Designing an antibody Fv against a DUF1830 domain-containing protein

The starting design is an antibody Fv, with chains VH and VL, set against a DUF1830 domain-containing protein from Cyanobacteriota. All structures and binding effects here are computed, not measured in a laboratory.

Target: MLCCYVNGTSKMLMARIANIPDWRFERVIFPEERLLFEAPPHAKLEIHRNTEMGTILSDSIPCRYLRVSKISDSNRVVLSSKIA

Starting design: VH: EVQLVESGGGLVQPGGSLRLSCAASGLTFSSYLERWVRQAPGKGLEWVSLITLLETISYADSVKGRFIISRHNSKNILYLQMNSLRAEDTAVYFCARHDFHDDSEVWGQGTAVTVSA VL: DIQLTQSPSFLSASVGDRVTITCRASQGIDDDLAWYQQKPGRAPKLLIYADSNLASGVPSRFSGSGSGTVFTLTISSLQPEDFATYYCQQEYVFPPTFGQGTKLEIK

In silico complex, binder last:
């Protein structure tokens, strides 16, 4: 399924899926960046944040709650441009 | 800590409309899910609708096309616009927030909606 | 839709008792089951998430176990404040659904 996550913070984040066997996904997300990604059913997206003491887990979000709705007028390009 | 307070419930005739509000107090920097859950008198819990921080929206089939969830981000208020109300919509409506940082949940006290001729 | 069936629907017990409530799903839901406590006139309170994880501020006498289709909530030693209605809830497959509830009353 196609999913989206937006880094609404001023810091770099690292996104990771680690709960699905044989599915490796890790990405750095810059401030204000929108991350579009494929995820299998029941995947969880981990959001990690850097601190002085190292990387900590900030959020763990079931990817079904990040599913991109079908094309909306305001964000139609999001799905079409990624397919190209 | 976040606290949620619902308002806008009341008595309405079938076919009428109400808008429920859920005011959130407190700040959060984590990702969260907001939802409406209802409970008819003497009955169990029923999920109604949800909205994520990314504004992904979903509805129960029983309310789809009649109810509209929305959020005013700067006021930190969640809304449920209820149109074409039916007797079976009679319930206490709760708003709830699930915080994905620590999987904690906060619920409001509920607001009662009665749909009766 | 996934149906959740709780057993028993009603349970009478004494302070200090150990009780177990079962939730059966109509299909597999891995470990995506939550347990809620609700007292009359109050909002539900999350007790257990993802099958066995204790929510913040919940006493350690509450525990969850199970996987797939059969899940249990256990209270190891009932306290006076534990008399309530308990619901299981799944979020594995949309729409989210609740069990019908288990009312736990004082004997």
């Amino acid at each position: 399924m196609l999913c989206c996550y937006v880094n609404g913070t001023s810091k770099m984040l690292m996104a990771r899926i680690a709960n699905i066997p044989d599915w490796r996904f890790e990405r750095v997300i810059f401030p204000e960046e929108r991350l579009l990604f494929e995820a299998p059913p029941h995947a969880k997206l981990e959001i990690h944040r850097n601190t002085e003491m190292g990387t900590i887990l900030s959020d763990s979000i079931p990817c079904r709650y990040l599913r991109v709705s079908k094309i909306s007028d305001s964000n139609r390009v999001v799905l079409s441009s990624k397919i190209a | 800590e976040v606290q949620l307070v619902e308002s806008g419930g009341g008595l309405v005739q079938p076919g009428g409309s109400l808008r429920l509000s859920c005011a959130a107090s407190g700040l959060t920097f984590s990702s969260y899910l907001e939802r409406w859950v209802r409970q008819a008198p003497g009955k169990g819990l029923e999920w109604v609708s949800l909205i994520t921080l990314l504004e992904t929206i979903s509805y129960a089939d029983s309310v789809k096309g009649r109810f509209i969830i929305s959020r005013h981000n700067s006021k930190n208020i969640l809304y449920l616009q209820m149109n074409s109300l039916r007797a079976e919509d009679t319930a206490v409506y709760f708003c709830a927030r699930h915080d994905f940082h620590d999987d904690s949940e906060v619920w409001g006290q509920g607001t009662a909606v009665t749909v009766s001729a | 839709d996934i149906q959740l069936t709780q057993s028993p629907s009603f349970l009478s017990a004494s302070v200090g008792d150990r009780v177990t409530i079962t939730c059966r799903a109509s299909q597999g839901i891995d470990d995506d089951l939550a347990w809620y406590q609700q007292k009359p006139g109050r909002a539900p309170k999350l007790l257990i998430y993802a099958d066995s994880n204790l929510a913040s501020g919940v006493p350690s006498r509450f525990s969850g176990s199970g996987s797939g289709t059969v899940f249990t909530l256990t209270i190891s030693s009932l306290q006076p404040e534990d008399f309530a209605t308990y619901y299981c809830q799944q979020e594995y497959v949309f729409p989210p659904t609740f069990g019908q509830g288990t009312k736990l009353e004082i004997k």

Numbering runs sequentially along each chain. Binder residues are marked VH or VL; unmarked residues are the target's. VH S31, F100 and H101 meet the strand from S58 to P62. Beside it lies a short helix, where VH L33 and T52 rest against Y65, VL E91 hydrogen-bonds to Y65, and VL D32 forms a salt bridge with R64. VH L54 touches Y5, V6 and L66, while VL Y92 meets H42 in a loop. This design is the current lead.

1. Good or bad for binding: VH L54F + VH F100L + VL E91W? Result: Bad, as predicted here. The variant has no reliable pose. VL W91 cannot reproduce the glutamate's hydrogen bond to Y65, and the other edits reshape hydrophobic contacts in CDR-H2 and CDR-H3. Any of these could be responsible.

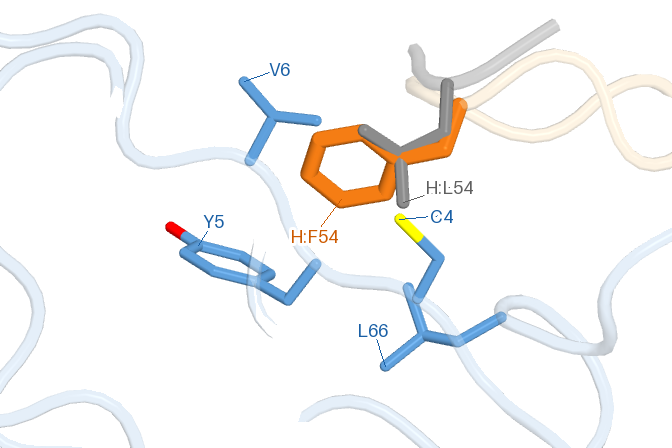
VH L54F near target C4, Y5, V6 and L66, overlaid on the earlier pose, with the old side chain gray, the new one orange and the target blue. These views use one predicted model apiece and draw its polar contacts as dashes; the text counts only contacts that most of the models share.

2. Does VL D32T weaken the hold on the target? Result: No, the predicted hold is about the same. This CDR-L1 position trades its salt bridge for simple packing against R64, and the pose shifts, bringing VH L54 against C4. The charge pair appears dispensable here. The current lead stays.

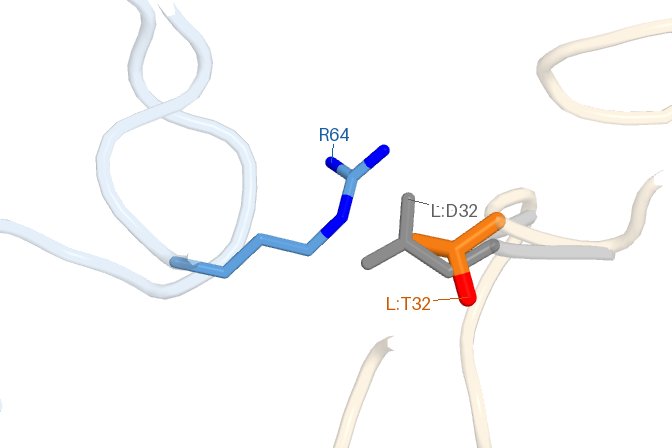
VL D32T beside target R64, with the old binder overlaid on the new pose.

3. What happens to affinity with VL Y92F? Result: Predicted affinity holds steady. Without its hydroxyl, this CDR-L3 ring loses the hydrogen bond to H42 but still lies against it in a shifted pose. That bond seems to add little. The edit is not kept.

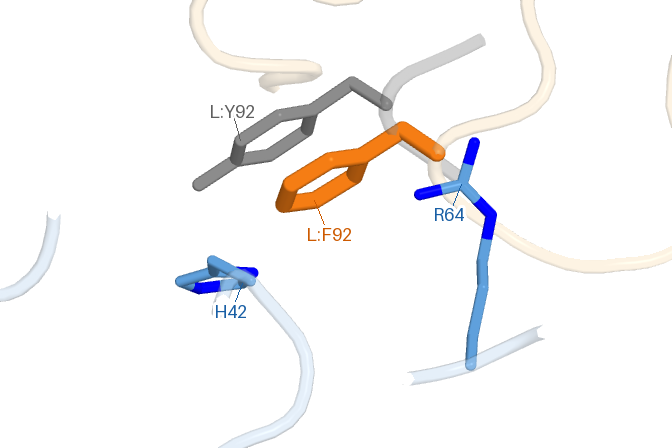
VL Y92F with target H42 and R64.

4. Should we expect VH I57L to leave binding intact, or change it? Result: Change it for the better, in the model. Neither side chain at this CDR-H2 position touches the target consistently, so the effect is probably indirect. The pose shifts: VH L53 gains I61 and L66, and VH L54 exchanges V6 for C4. This becomes the current lead.

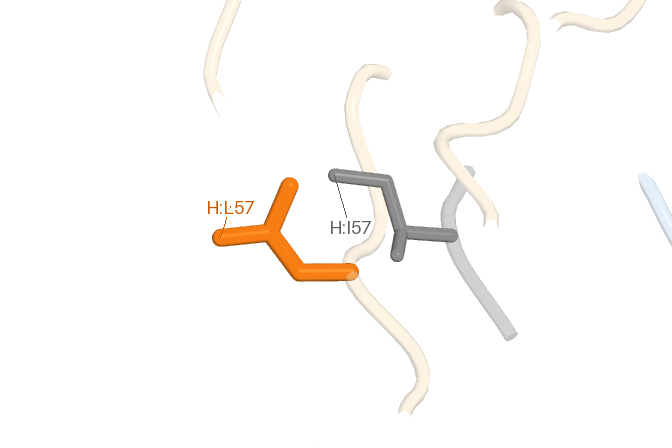
VH I57L, with no target residue near enough to draw.

5. Would the VH L33S + VH F100W variant outcompete the current lead? Result: No, it is predicted to lose heavily. No dependable pose emerges. Both original residues touch Y65, and VH F100 also covers I61 and P62. Serine may leave a gap, or tryptophan may crowd the patch.

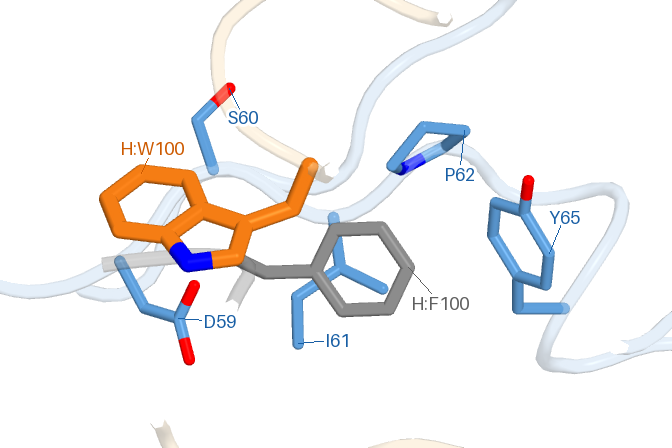
VH F100W with target D59, S60, I61, P62 and Y65.

6. Good or bad for binding: VH Y32L + VH H101R + VL Y92L? Result: Very bad, by prediction. The edits replace rings that touch K82, the S58 backbone and H42, respectively. The model cannot place this variant with confidence, so the cause remains open.

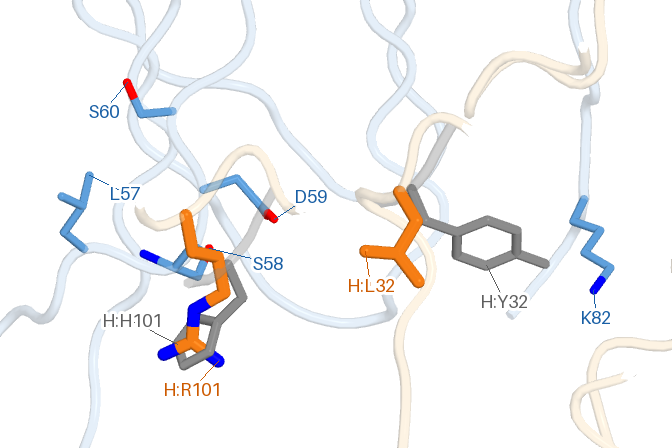
VH H101R and VH Y32L with target L57, S58, D59, S60 and K82.

7. Does VH S31N loosen the binder's grip? Result: No, the modelled grip is essentially unchanged. In CDR-H1, asparagine keeps serine's contacts with D59 and I61, and its longer side chain adds a hydrogen bond to Y5. Extra contacts need not bring a gain, and the current lead stays.

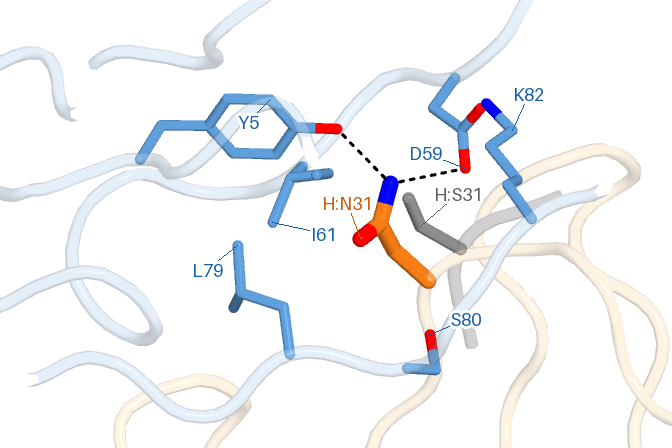
VH S31N with target Y5, D59, I61, L79, S80 and K82.

8. What happens to affinity with VH S31F + VH F100V + VL D32Q? Result: Predicted affinity falls sharply. No trustworthy pose remains. Phenylalanine cannot make serine's hydrogen bond to D59, valine offers less surface to I61, P62 and Y65, and glutamine removes the charge facing R64. Their effects cannot be separated.

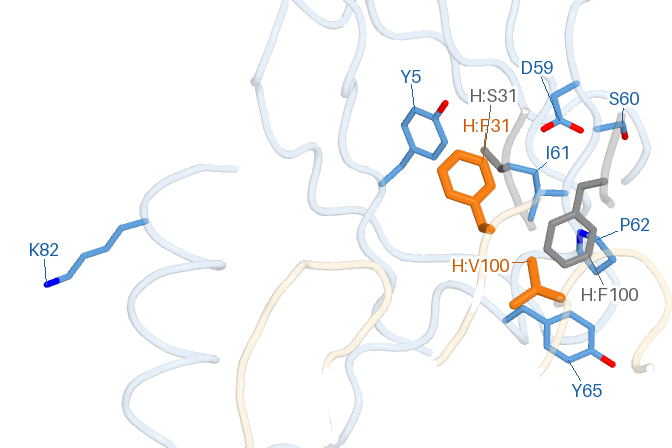
VH S31F and VH F100V with target Y5, D59, S60, I61, P62, Y65 and K82.

9. Will VH L54D + VH T56L + VH L57F leave binding intact, or change it? Result: Change it, much for the worse, in the prediction. The pose becomes uncertain. In the current lead, VH L54 sits among C4, L66, V68, L79 and S80, where a charge could be costly to bury. The other CDR-H2 edits add bulk at positions with little target contact and may also matter.

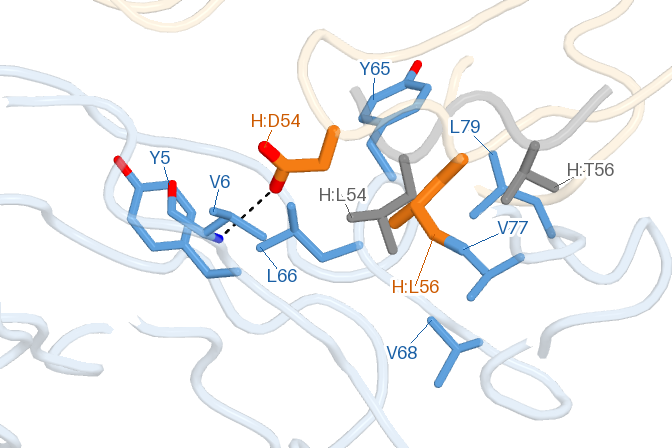
VH L54D and VH T56L with target Y5, V6, Y65, L66, V68, V77 and L79.

10. Would VH T28S + VH L54V + VH F100Y beat the current lead? Result: No, it is expected to lose by a wide margin. There is no reliable pose to inspect. VH T28 only grazes A84, so likelier causes are the shorter valine near L66 or the added hydroxyl near I61, P62 and Y65.

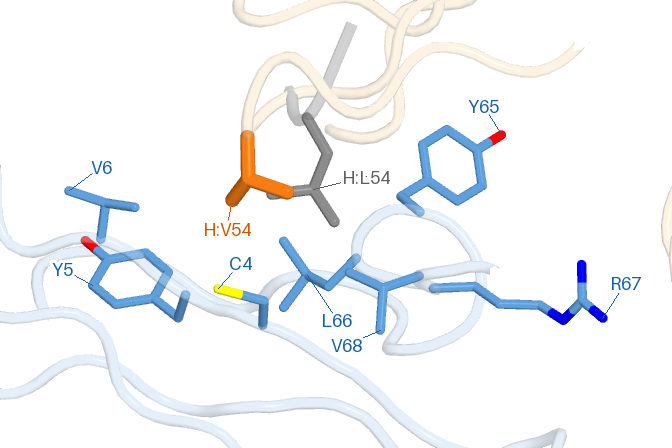
VH L54V with target C4, Y5, V6, Y65, L66, R67 and V68.

11. Good or bad for binding: VH S31N + VH L33I? Result: Very good, according to the model. VH N31 again reaches Y5, and VH I33 keeps the contact with Y65. The pose shifts, and the VH H101 backbone gains a hydrogen bond to D59. Since VH S31N alone was neutral, the gain points to isoleucine, alone or together with asparagine; its branching may fit Y65 better. This is now the current lead.

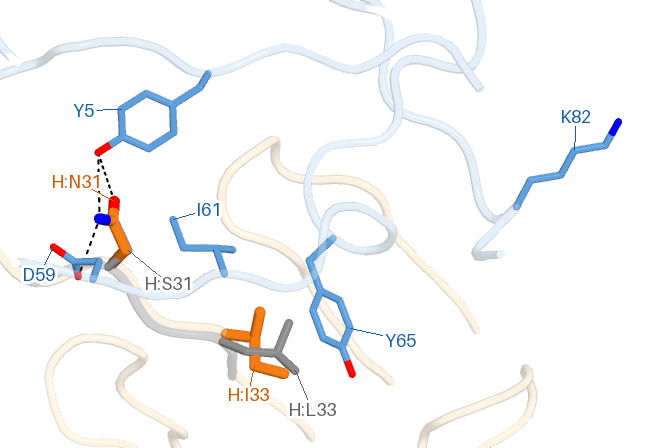
VH S31N and VH L33I with target Y5, D59, I61, Y65 and K82.

12. Does VH L53S + VH L54Y + VL Y92N reduce the hold on the target? Result: Yes, the predicted hold is greatly reduced. VH S53 gives up I61 and L66, and VL N92 leaves H42. VH Y54 hydrogen-bonds to the Y65 backbone, but in the shifted pose VH L50 and T52 lose Y65, and VL E91 loses its backbone bond to R64. Lost packing around the helix plausibly outweighs the gains.

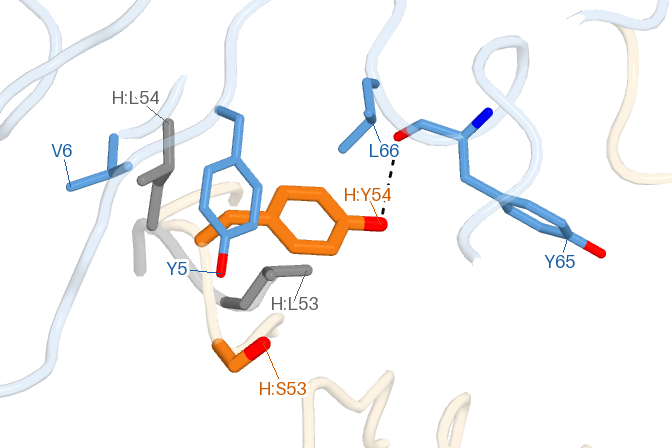
VH L54Y and VH L53S with target Y5, V6, Y65 and L66, the old binder overlaid on the new pose.

13. What happens to affinity with VH L54N + VL Y92I? Result: Predicted affinity rises. VH N54 replaces packing against C4 and L66 with hydrogen bonds to their backbones, a role that suits a neutral amide. VL I92 leaves H42 and only brushes R64. As the pose shifts, VL D30 takes over H42 and VL E91 packs against Y65. Either edit could drive the gain, and both enter the current lead.

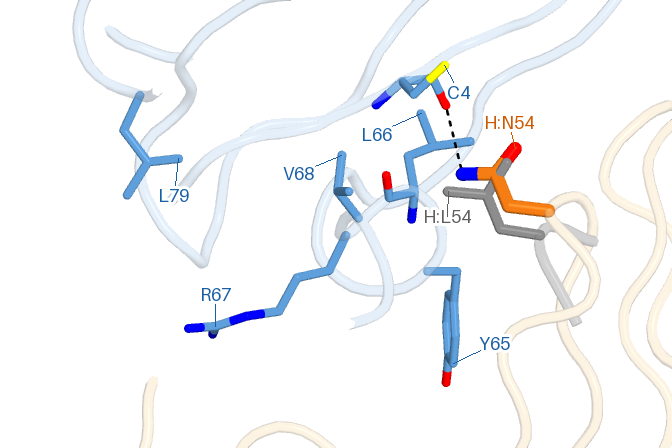
VH L54N with target C4, Y65, L66, R67, V68 and L79.

14. Should we expect VH T52M + VL D31E to preserve binding, or change it? Result: Change it for the worse, as computed. The longer methionine keeps Y65 and reaches R67, which VH N54 and VL F94 now also contact. VL E31 loses aspartate's faint touch on H42. These contacts do not explain the decline.

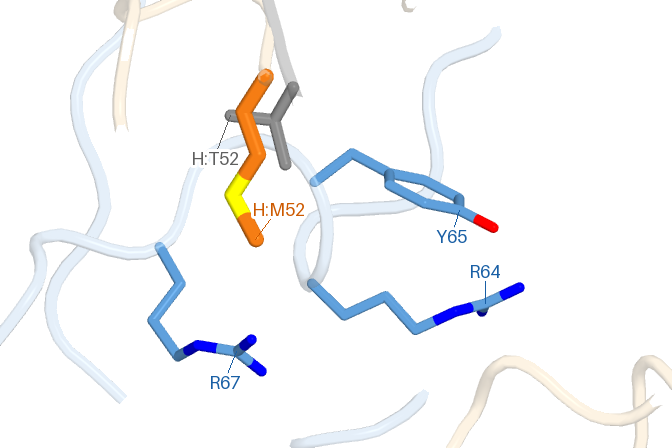
VH T52M with target R64, Y65 and R67.

15. Would VH T52M + VH L53V + VL P96A outcompete the current lead? Result: Yes, the prediction is that it would. VH M52 again spans Y65 and R67. The smaller VH V53 gives up I61, keeps L66 and forms a backbone-to-backbone hydrogen bond with Y65. VH N54 gains the R67 backbone, and VL F94 meets Y65. VL position 96 makes no lasting contact before or after. CDR-H2 may fit the helix more closely, though no edit is isolated. All three join the current lead.

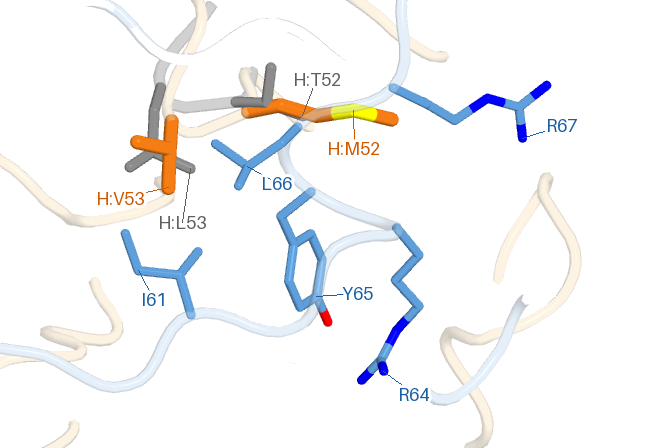
VH L53V and VH T52M with target I61, R64, Y65, L66 and R67.

16. Good or bad for binding: VL D31Y? Result: Neither, in the model. This CDR-L1 position swaps a hydrogen bond to H42 for ring packing against it and a bond to the P41 backbone, while VH V53 gains I61. The exchange appears even, and the current lead stays.

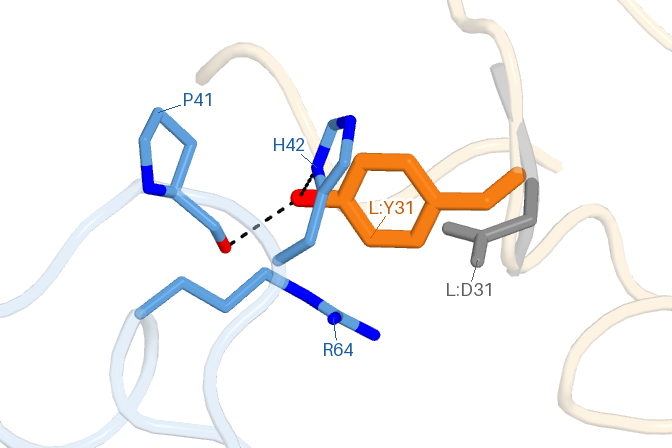
VL D31Y with target P41, H42 and R64.

The best design overall is variant 15, with a confidently modelled interface and far better predicted binding than the start. It carries VH S31N + L33I + T52M + L53V + L54N + I57L and VL Y92I + P96A.

Final design: VH: EVQLVESGGGLVQPGGSLRLSCAASGLTFSNYIERWVRQAPGKGLEWVSLIMVNETLSYADSVKGRFIISRHNSKNILYLQMNSLRAEDTAVYFCARHDFHDDSEVWGQGTAVTVSA VL: DIQLTQSPSFLSASVGDRVTITCRASQGIDDDLAWYQQKPGRAPKLLIYADSNLASGVPSRFSGSGSGTVFTLTISSLQPEDFATYYCQQEIVFPATFGQGTKLEIK

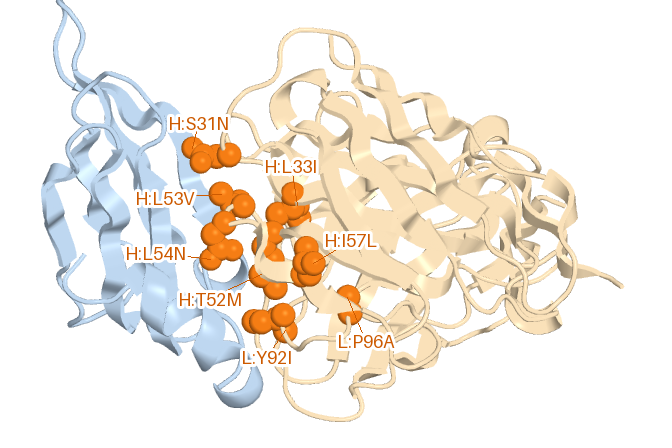
The whole final complex, with the target pale blue, the binder pale orange and side chains that differ from the start as orange spheres.

For this target, the predictions favor surrounding Y65 with hydrophobic side chains: VH I33, L50, M52 and F100, plus VL F94, with VL E91 supplying a hydrogen bond. They favor a compact hydrophobic residue at VH 53 against L66, and a neutral amide at VH 54 for the backbone of L66 and R67. Along the strand, VH N31 and H101 provide polar partners for D59 and S58, while VH F100 bonds to the S60 backbone and covers I61 and P62. The contacts at H42 and R64 look more tolerant, accepting some changes of charge or hydrogen bonding.

The predictions argue against replacing VH F100, putting serine at VH 33 or 53, or placing a charge or an aromatic ring at VH 54. Each of these appeared only alongside other edits, so the cautions are provisional.